# Designing a minibinder against an Absicoccus Hsp20 protein

The target is an Hsp20/alpha crystallin family protein from Absicoccus, or possibly one domain of it.

Target sequence: MKRERNLDLFHESNTMKTDIVEKDGNYIMKVEIPGFEKAEIHAELVNDYLYVRAEKPDTEHKKGTIIQRERSNRYSRRYYVGDGYNENDFKAHFENGILTIVFPDKKTEDQEKPREIKID

Starting 91-residue minibinder: SAEERMMAKIRKFLREASEDANEIGSGSAAVFNIRQFLRSNPELTSLMRIEDPDENGLITVSVTFAGETFRTTLDAKYFSEEQLEAAKRLV

This is the structural model for those sequences.
Amino acid sequence: MKRERNLDLFHESNTMKTDIVEKDGNYIMKVEIPGFEKAEIHAELVNDYLYVRAEKPDTEHKKGTIIQRERSNRYSRRYYVGDGYNENDFKAHFENGILTIVFPDKKTEDQEKPREIKID
Amino acid sequence: SAEERMMAKIRKFLREASEDANEIGSGSAAVFNIRQFLRSNPELTSLMRIEDPDENGLITVSVTFAGETFRTTLDAKYFSEEQLEAAKRLV
């Protein structure tokens, strides 16, 4: 790895890197959120999107004088999931700076397509 | 109309995709979002195009629906080669 690549990565902020895999009919999403506590992490289902937000209290830096700040107090990313989910489909935990969200792989056709009722 | 609603959905999605792909590390979310959008709207899969990056590093994503073509650009610097290949396999 060259210094230039590390410099570019450091300069452009490198938070919430996301890996998503599908295993056994589920998505396993791993989101890197270093420097935040569990209580500062929020995952919300809004419309067709899963939002992941990390927010520090506005008062975190009340003690002392800020000389330089490059770290943001807020990060957010959204992931399109469509309208076939509810909040109970998602299981999430945060550990060692990584938020892991597991949810089932649902085909939209299975959720929105009219389903014929069997008549015996 | 159903066509007007789909056109609005396409326009909104492409705008949001461009807005979201704006920092290092955003490429995997962007690929996932395109994948899921096509799974939610499977009729669009054959109508979407994802081009190779141009000389300025810009990737054109377009959808042609109901005689209109909707376009946005994504910056290739926010994608790995593997992510770009994964996106192109979606269409």
């Amino acid at each position: 790895m060259k210094r230039e690549r590390n410099l570019d990565l450091f300069h452009e902020s490198n938070t919430m890197k996301t890996d998503i895999v599908e295993k056994d009919g589920n998505y396993i999403m791993k989101v890197e959120i270093p420097g935040f506590e569990k209580a500062e992490i929020h995952a919300e289902l809004v419309n067709d999107y899963l939002y992941v937000r990390a927010e520090k209290p506005d008062t975190e830096h009340k003690k002392g004088t800020i000389i330089q700040r490059e770290r943001s107090n807020r990060y957010s990313r959204r992931y399109y999931v469509g309208d076939g989910y509810n909040e109970n489909d998602f299981k999430a935990h945060f550990e060692n700076g990584i938020l892991t969200i597991v949810f089932p792989d649902k085909k939209t056709e299975d959720q929105e397509k009219p389903r014929e009722i069997k008549i015996d | 109309s159903a066509e007007e609603r789909m056109m609005a959905k396409i326009r909104k999605f492409l705008r949001e995709a461009s807005e979201d792909a704006n920092e290092i590390g955003s490429g995997s979310a962007a690929v996932f979002n395109i994948r899921q959008f096509l799974r939610s709207n499977p009729e669009l899969t054959s109508l979407m195009r994802i081009e190779d990056p141009d000389e300025n590093g810009l990737i054109t994503v377009s959808v042609t629906f109901a005689g209109e073509t909707f376009r946005t650009t994504l910056d290739a610097k926010y994608f790995s080669e593997e992510q770009l290949e994964a996106a192109k396999r979606l269409v």

The site on the target comprises several strands and neighbouring loops. It includes the basic and aromatic stretch R77, R78, Y79 and Y80, along with I20, Y27, Y49 and F103.

All structures and outcomes here are computed rather than measured. Each design is made from, and compared with, the best one so far, called the working design.

## 1. K12E

Binder K12, in helix 1, has no steady target contact. Reversing its charge is predicted to be harmless, but the change is not kept. The pose shifts, yet E12 also finds no partner, which may explain the indifference.

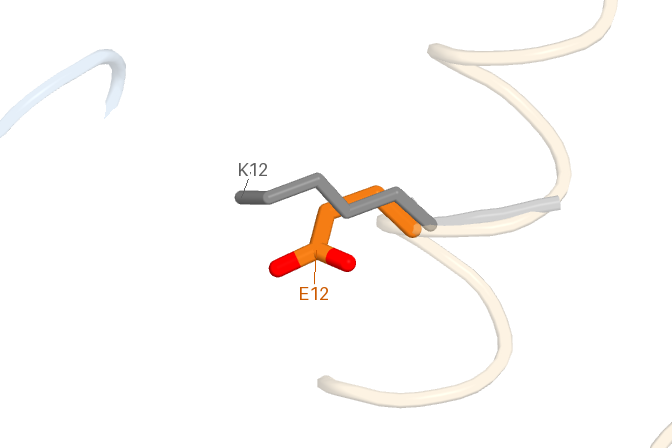
K12E, with the old side chain gray and the new orange; target residues, blue in other close-ups, are too distant to draw. Dashes in these pictures mark polar contacts in a single prediction; the description keeps to bonds found in a majority of the models.

## 2. D20T

In binder helix 1, D20 forms a salt bridge with target R78. Predicted affinity is lower with threonine, so D20 stays. T20 only grazes R78, and probably gives up the charge pair without adding enough packing in return.

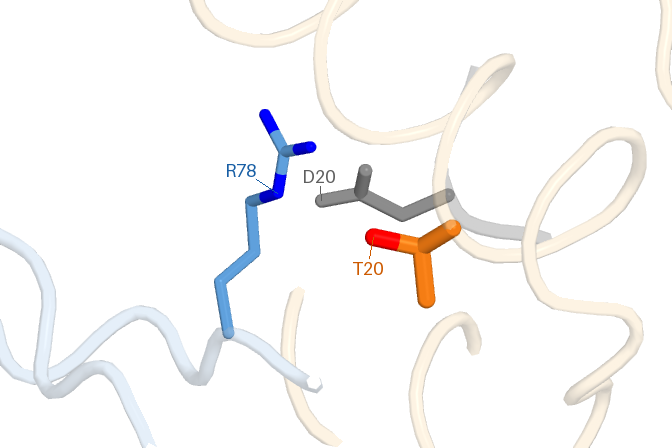
D20T beside target R78.

## 3. F13Q

The ring of binder F13, in helix 1, rests against target Y80. Glutamine makes the modelled interaction weaker and is dropped. Q13 still touches Y80 and hydrogen-bonds to target Y49 in a shifted pose, but a polar amide likely covers the Y80 ring less well.

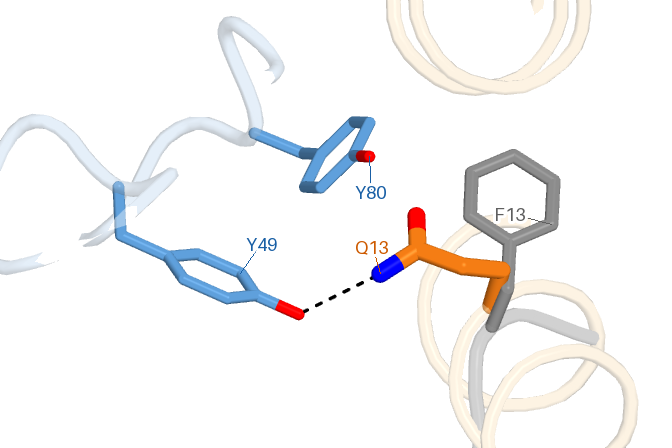
F13Q with target Y49 and Y80, the old binder overlaid on the new pose.

## 4. I24T

Binder I24, at the end of helix 1, touches target E12. With threonine the design is predicted to bind more tightly, and it becomes the working design. The pose shifts, T24 lies against target R77, and binder R35 gains a salt bridge to target D105. A small, neutral side chain may fit these polar surroundings better.

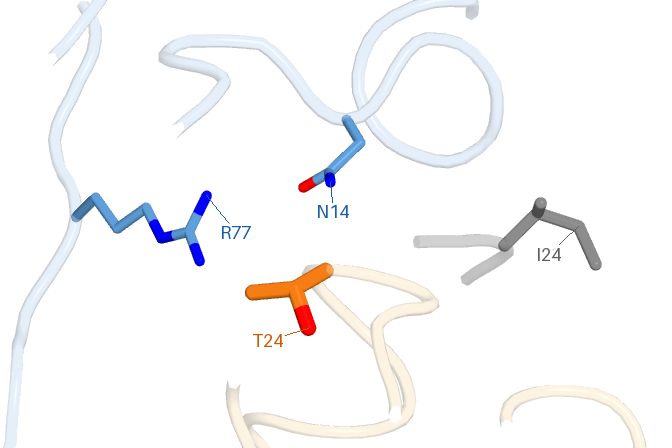
I24T with target N14 and R77, the old binder overlaid on the new pose.

## 5. F32D, N33V and R35W

In binder helix 2, F32 contacts target I20 and Y27, N33 hydrogen-bonds to the backbone of target Y80, and R35 engages target Y27 and D105. Replacing all three brings a large predicted loss, and none is kept. The binder cannot be placed reliably, so its new contacts are unknown. A charge facing nonpolar residues is one plausible cause, but this design isolates no single change.

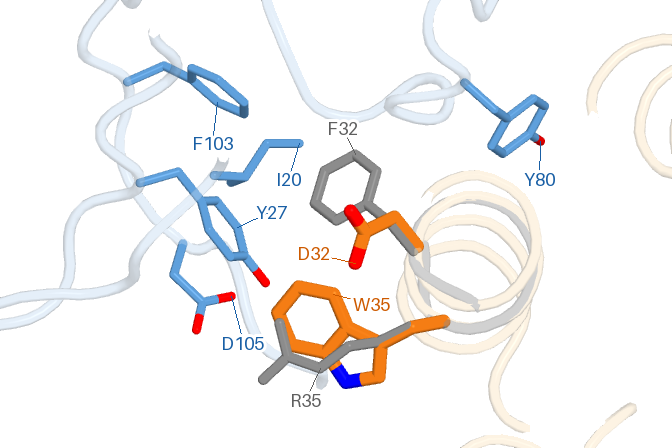
F32D and R35W laid onto the earlier pose, with target I20, Y27, Y80, F103 and D105.

## 6. D20I, T24Y and N33M

Binder D20 pairs with target R78, T24 touches target R77, and N33 bonds to the backbone of target Y80. Together the changes are predicted to be helpful, and all enter the working design. In a shifted pose, binder I20 meets target Y79, Y24 stays on R77, and M33 spans Y79 and Y80. Nonpolar packing on the tyrosines may outweigh the lost polar bonds.

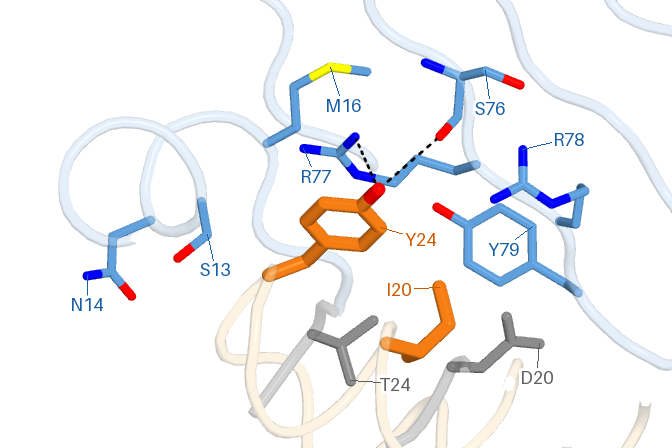
T24Y and D20I with target residues including M16, R77, R78 and Y79.

## 7. S40K

S40, in binder helix 2, sits against target Y80. Predicted affinity is much lower with lysine, and serine stays. K40 reaches target G82 and the backbone of D83, while binder R39 comes close to target K107. Crowded positive charge may contribute, though the contacts do not clearly explain so large an effect.

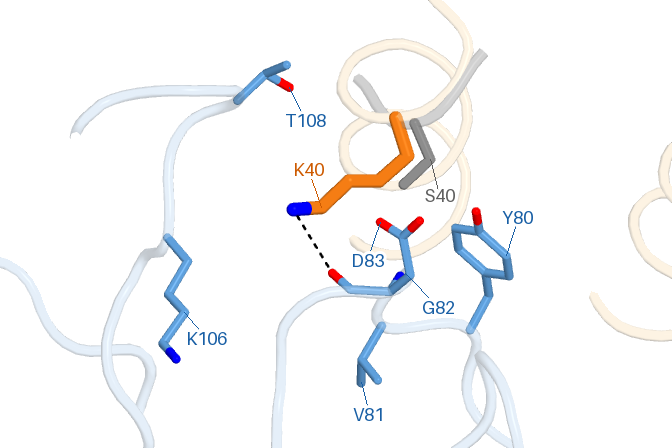
S40K with target residues including Y80, G82, D83 and K106.

## 8. F13I, E19Y and E23A

Along binder helix 1, F13 touches target Y80, E19 forms a salt bridge with target R78, and E23 has no steady partner. The altered design is predicted to bind more weakly and is set aside. I13 still meets Y80, but Y19 and A23 make no lasting contact. Removing two acids near the target's arginines may be the cost, although the lost ring could also matter.

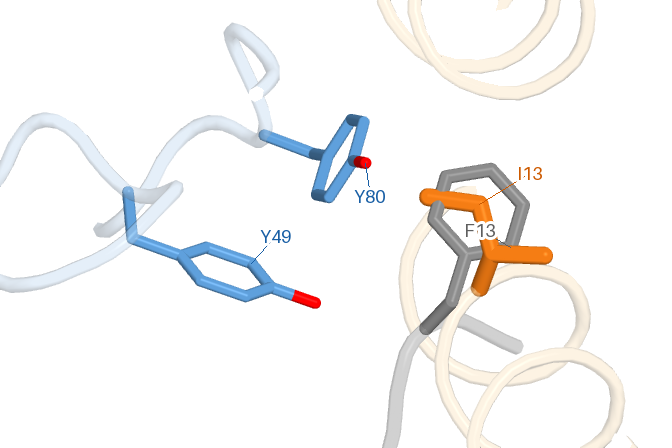
F13I with target Y49 and Y80.

## 9. S28F

Binder S28, in helix 2, hydrogen-bonds to the backbone of target I20. Phenylalanine gives a predicted loss and is not kept. F28 leans on target T18 and I20 without that bond, and binder E16 loses its salt bridge to target R78. The bulky ring probably pushes the binder out of position.

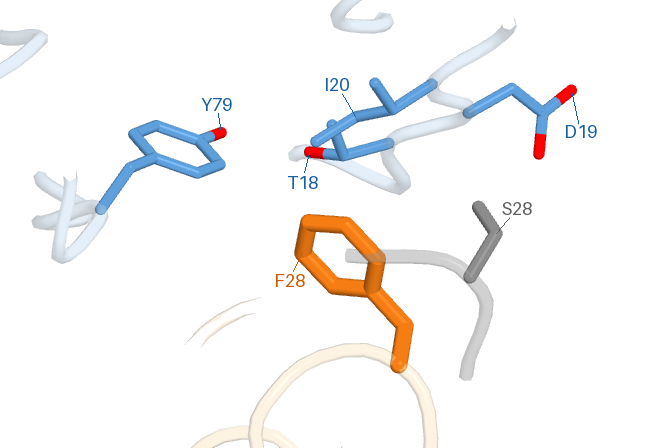
S28F with target T18, D19, I20 and Y79.

## 10. R35W

In the working design, R35 of helix 2 only brushes target Y27. With tryptophan the modelled interaction gets much weaker, so arginine remains. No reliable pose emerges. Since there is little contact to lose, the likelier problem is fitting a large, rigid ring here.

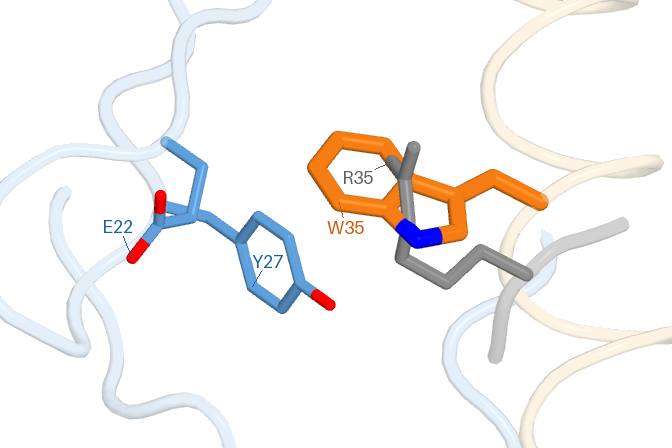
R35W with target E22 and Y27.

## 11. Y24D

Binder Y24 lies along target R77. Aspartate is predicted to be very harmful and is discarded. D24 forms a salt bridge with target R78, but the pose moves and binder F13 leaves target Y80. The new charge pair seems to come at the expense of packing along helix 1.

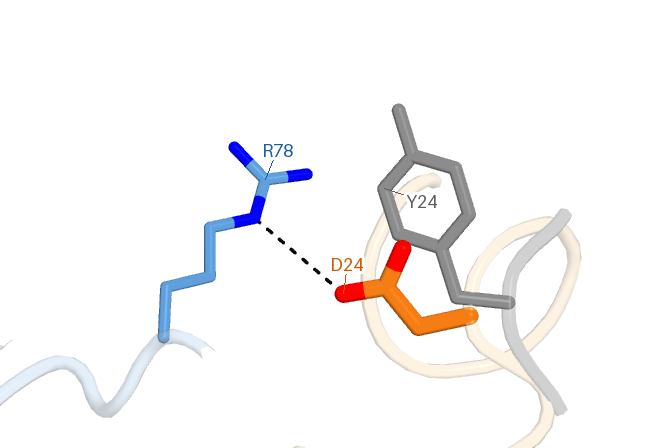
Y24D with target R78, the old binder overlaid on the new pose.

## 12. P42K

P42, in binder helix 3, makes no lasting contact with the target. Predicted affinity is about the same with lysine, and the working design stands. K42 has no steady partner either, suggesting that this position lies outside the interface.

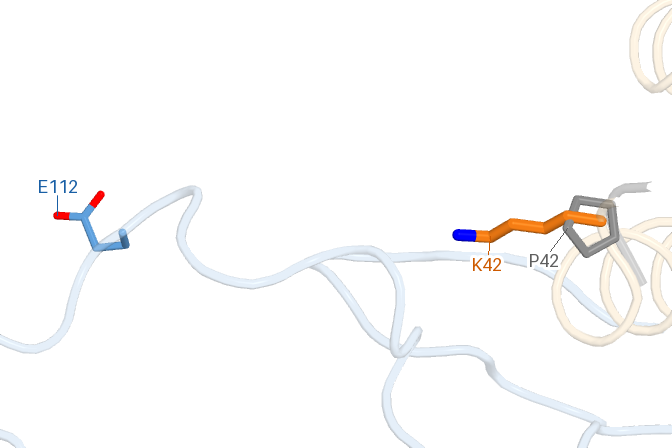
P42K with target E112.

## 13. Y24T

This change returns binder Y24, which rests on target R77, to threonine. The modelled interaction gets stronger, making this the working design. T24 touches both target M16 and R77, and binder E19 gains a salt bridge to R77. A compact side chain again seems to fit best. The result also indicates that the predicted gain in design 6 comes from D20I, N33M or both.

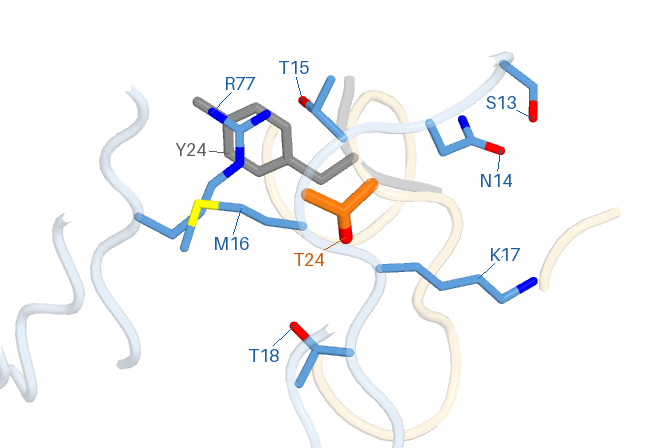
Y24T with target residues including N14, M16, T18 and R77.

## 14. F13V, R15M and R35Q

Binder F13 contacts target Y80, R15 in helix 1 sits near the similarly charged target R78, and R35 skims target Y27. The combination is predicted to be harmless, but is not carried forward. V13 keeps the Y80 contact, M15 has no steady partner, and Q35 hydrogen-bonds to Y27. Reduced repulsion and the new bond may offset the lost ring, or each change may matter little.

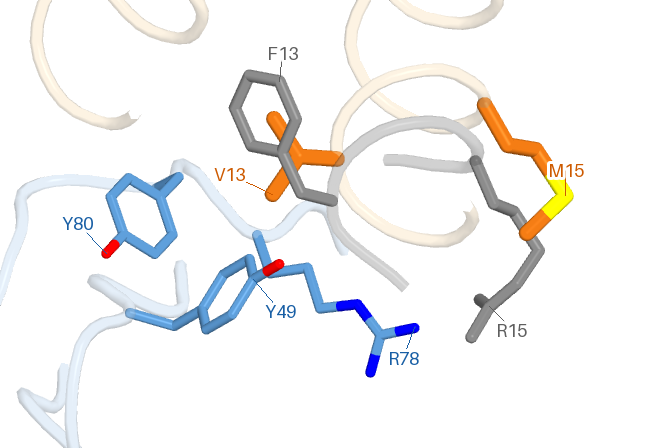
F13V and R15M with target Y49, R78 and Y80.

## 15. E16M

E16, in binder helix 1, lies against target Y49 and forms a salt bridge with target R78. The methionine design is predicted to bind far more weakly, so E16 stays. M16 retains only Y49, and in the shifted pose binder I20 loses target R77 and Y79. The charge pair likely anchors this helix.

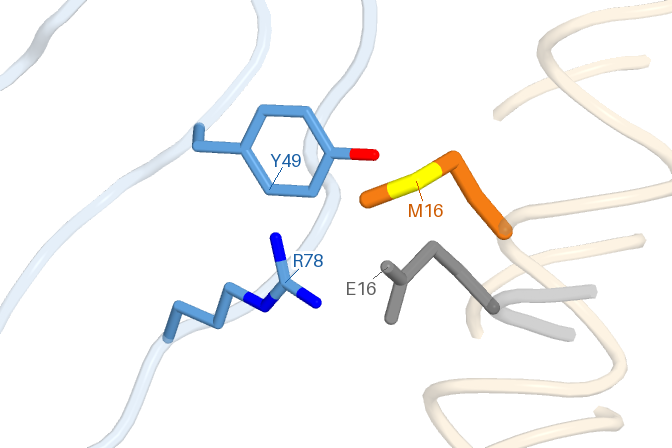
E16M with target Y49 and R78.

## 16. Y78S

Binder Y78, in a loop, makes only glancing contact with target N14. Serine brings neither a predicted gain nor a loss and is not adopted. S78 has no steady contact, so the ring probably contributes little.

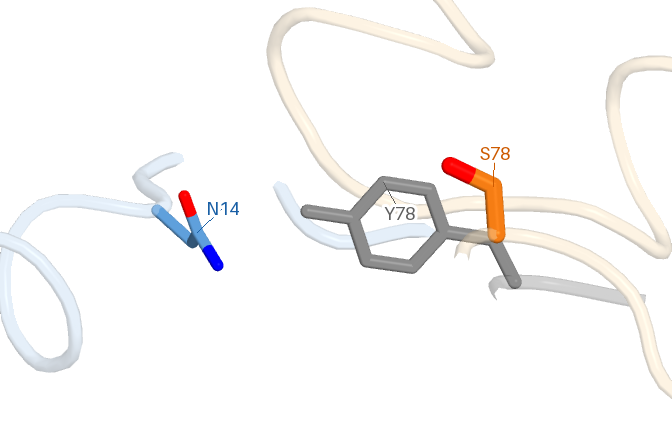
Y78S with target N14.

## 17. F32M

From helix 2, binder F32 nestles among target I20, Y27, V81 and F103. A large predicted loss follows with methionine, and F32 is retained. M32 holds only I20 and Y27, suggesting that a slim, flexible chain cannot fill this hydrophobic patch as the ring does.

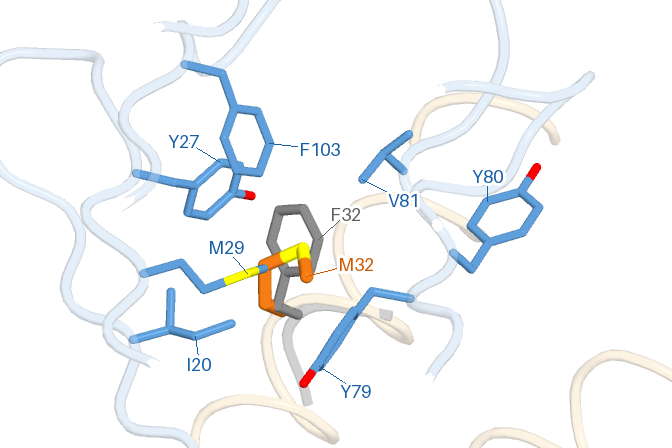
F32M with target residues including I20, Y27, V81 and F103.

## The final design and what the target wants

Design 13 is the best overall. It carries D20I, I24T and N33M, has a confidently modelled interface, and is predicted to bind far more tightly than the start.

Final sequence: SAEERMMAKIRKFLREASEIANETGSGSAAVFMIRQFLRSNPELTSLMRIEDPDENGLITVSVTFAGETFRTTLDAKYFSEEQLEAAKRLV

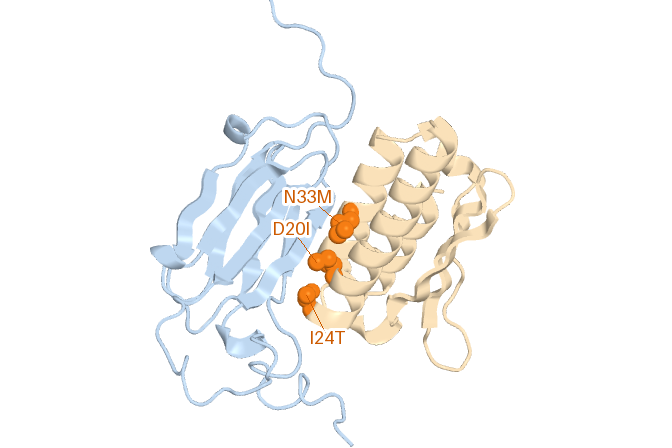
The final complex, with the target pale blue, the binder pale orange and side chains that differ from the start as orange spheres.

The predictions favor two main anchors on the binder: an acid at position 16 to pair with target R78, and an aromatic ring at 32 to cover target I20, Y27, V81 and F103. They also favor nonpolar side chains at binder positions 13, 20 and 33 against target Y79 and Y80, although the last two are supported only as a pair. Small, neutral polar residues suit the binder's other close approaches: threonine at 24 and serine at 28 and 40.

In the binder, the predictions argue against glutamine at 13, methionine at either anchor, threonine at 20, aspartate at 24, bulky rings at 24, 28 or 35, and lysine at 40. The changes tried at 12, 42 and 78 make little difference. A new salt bridge or hydrogen bond does not ensure a predicted gain, especially when existing packing is lost with it.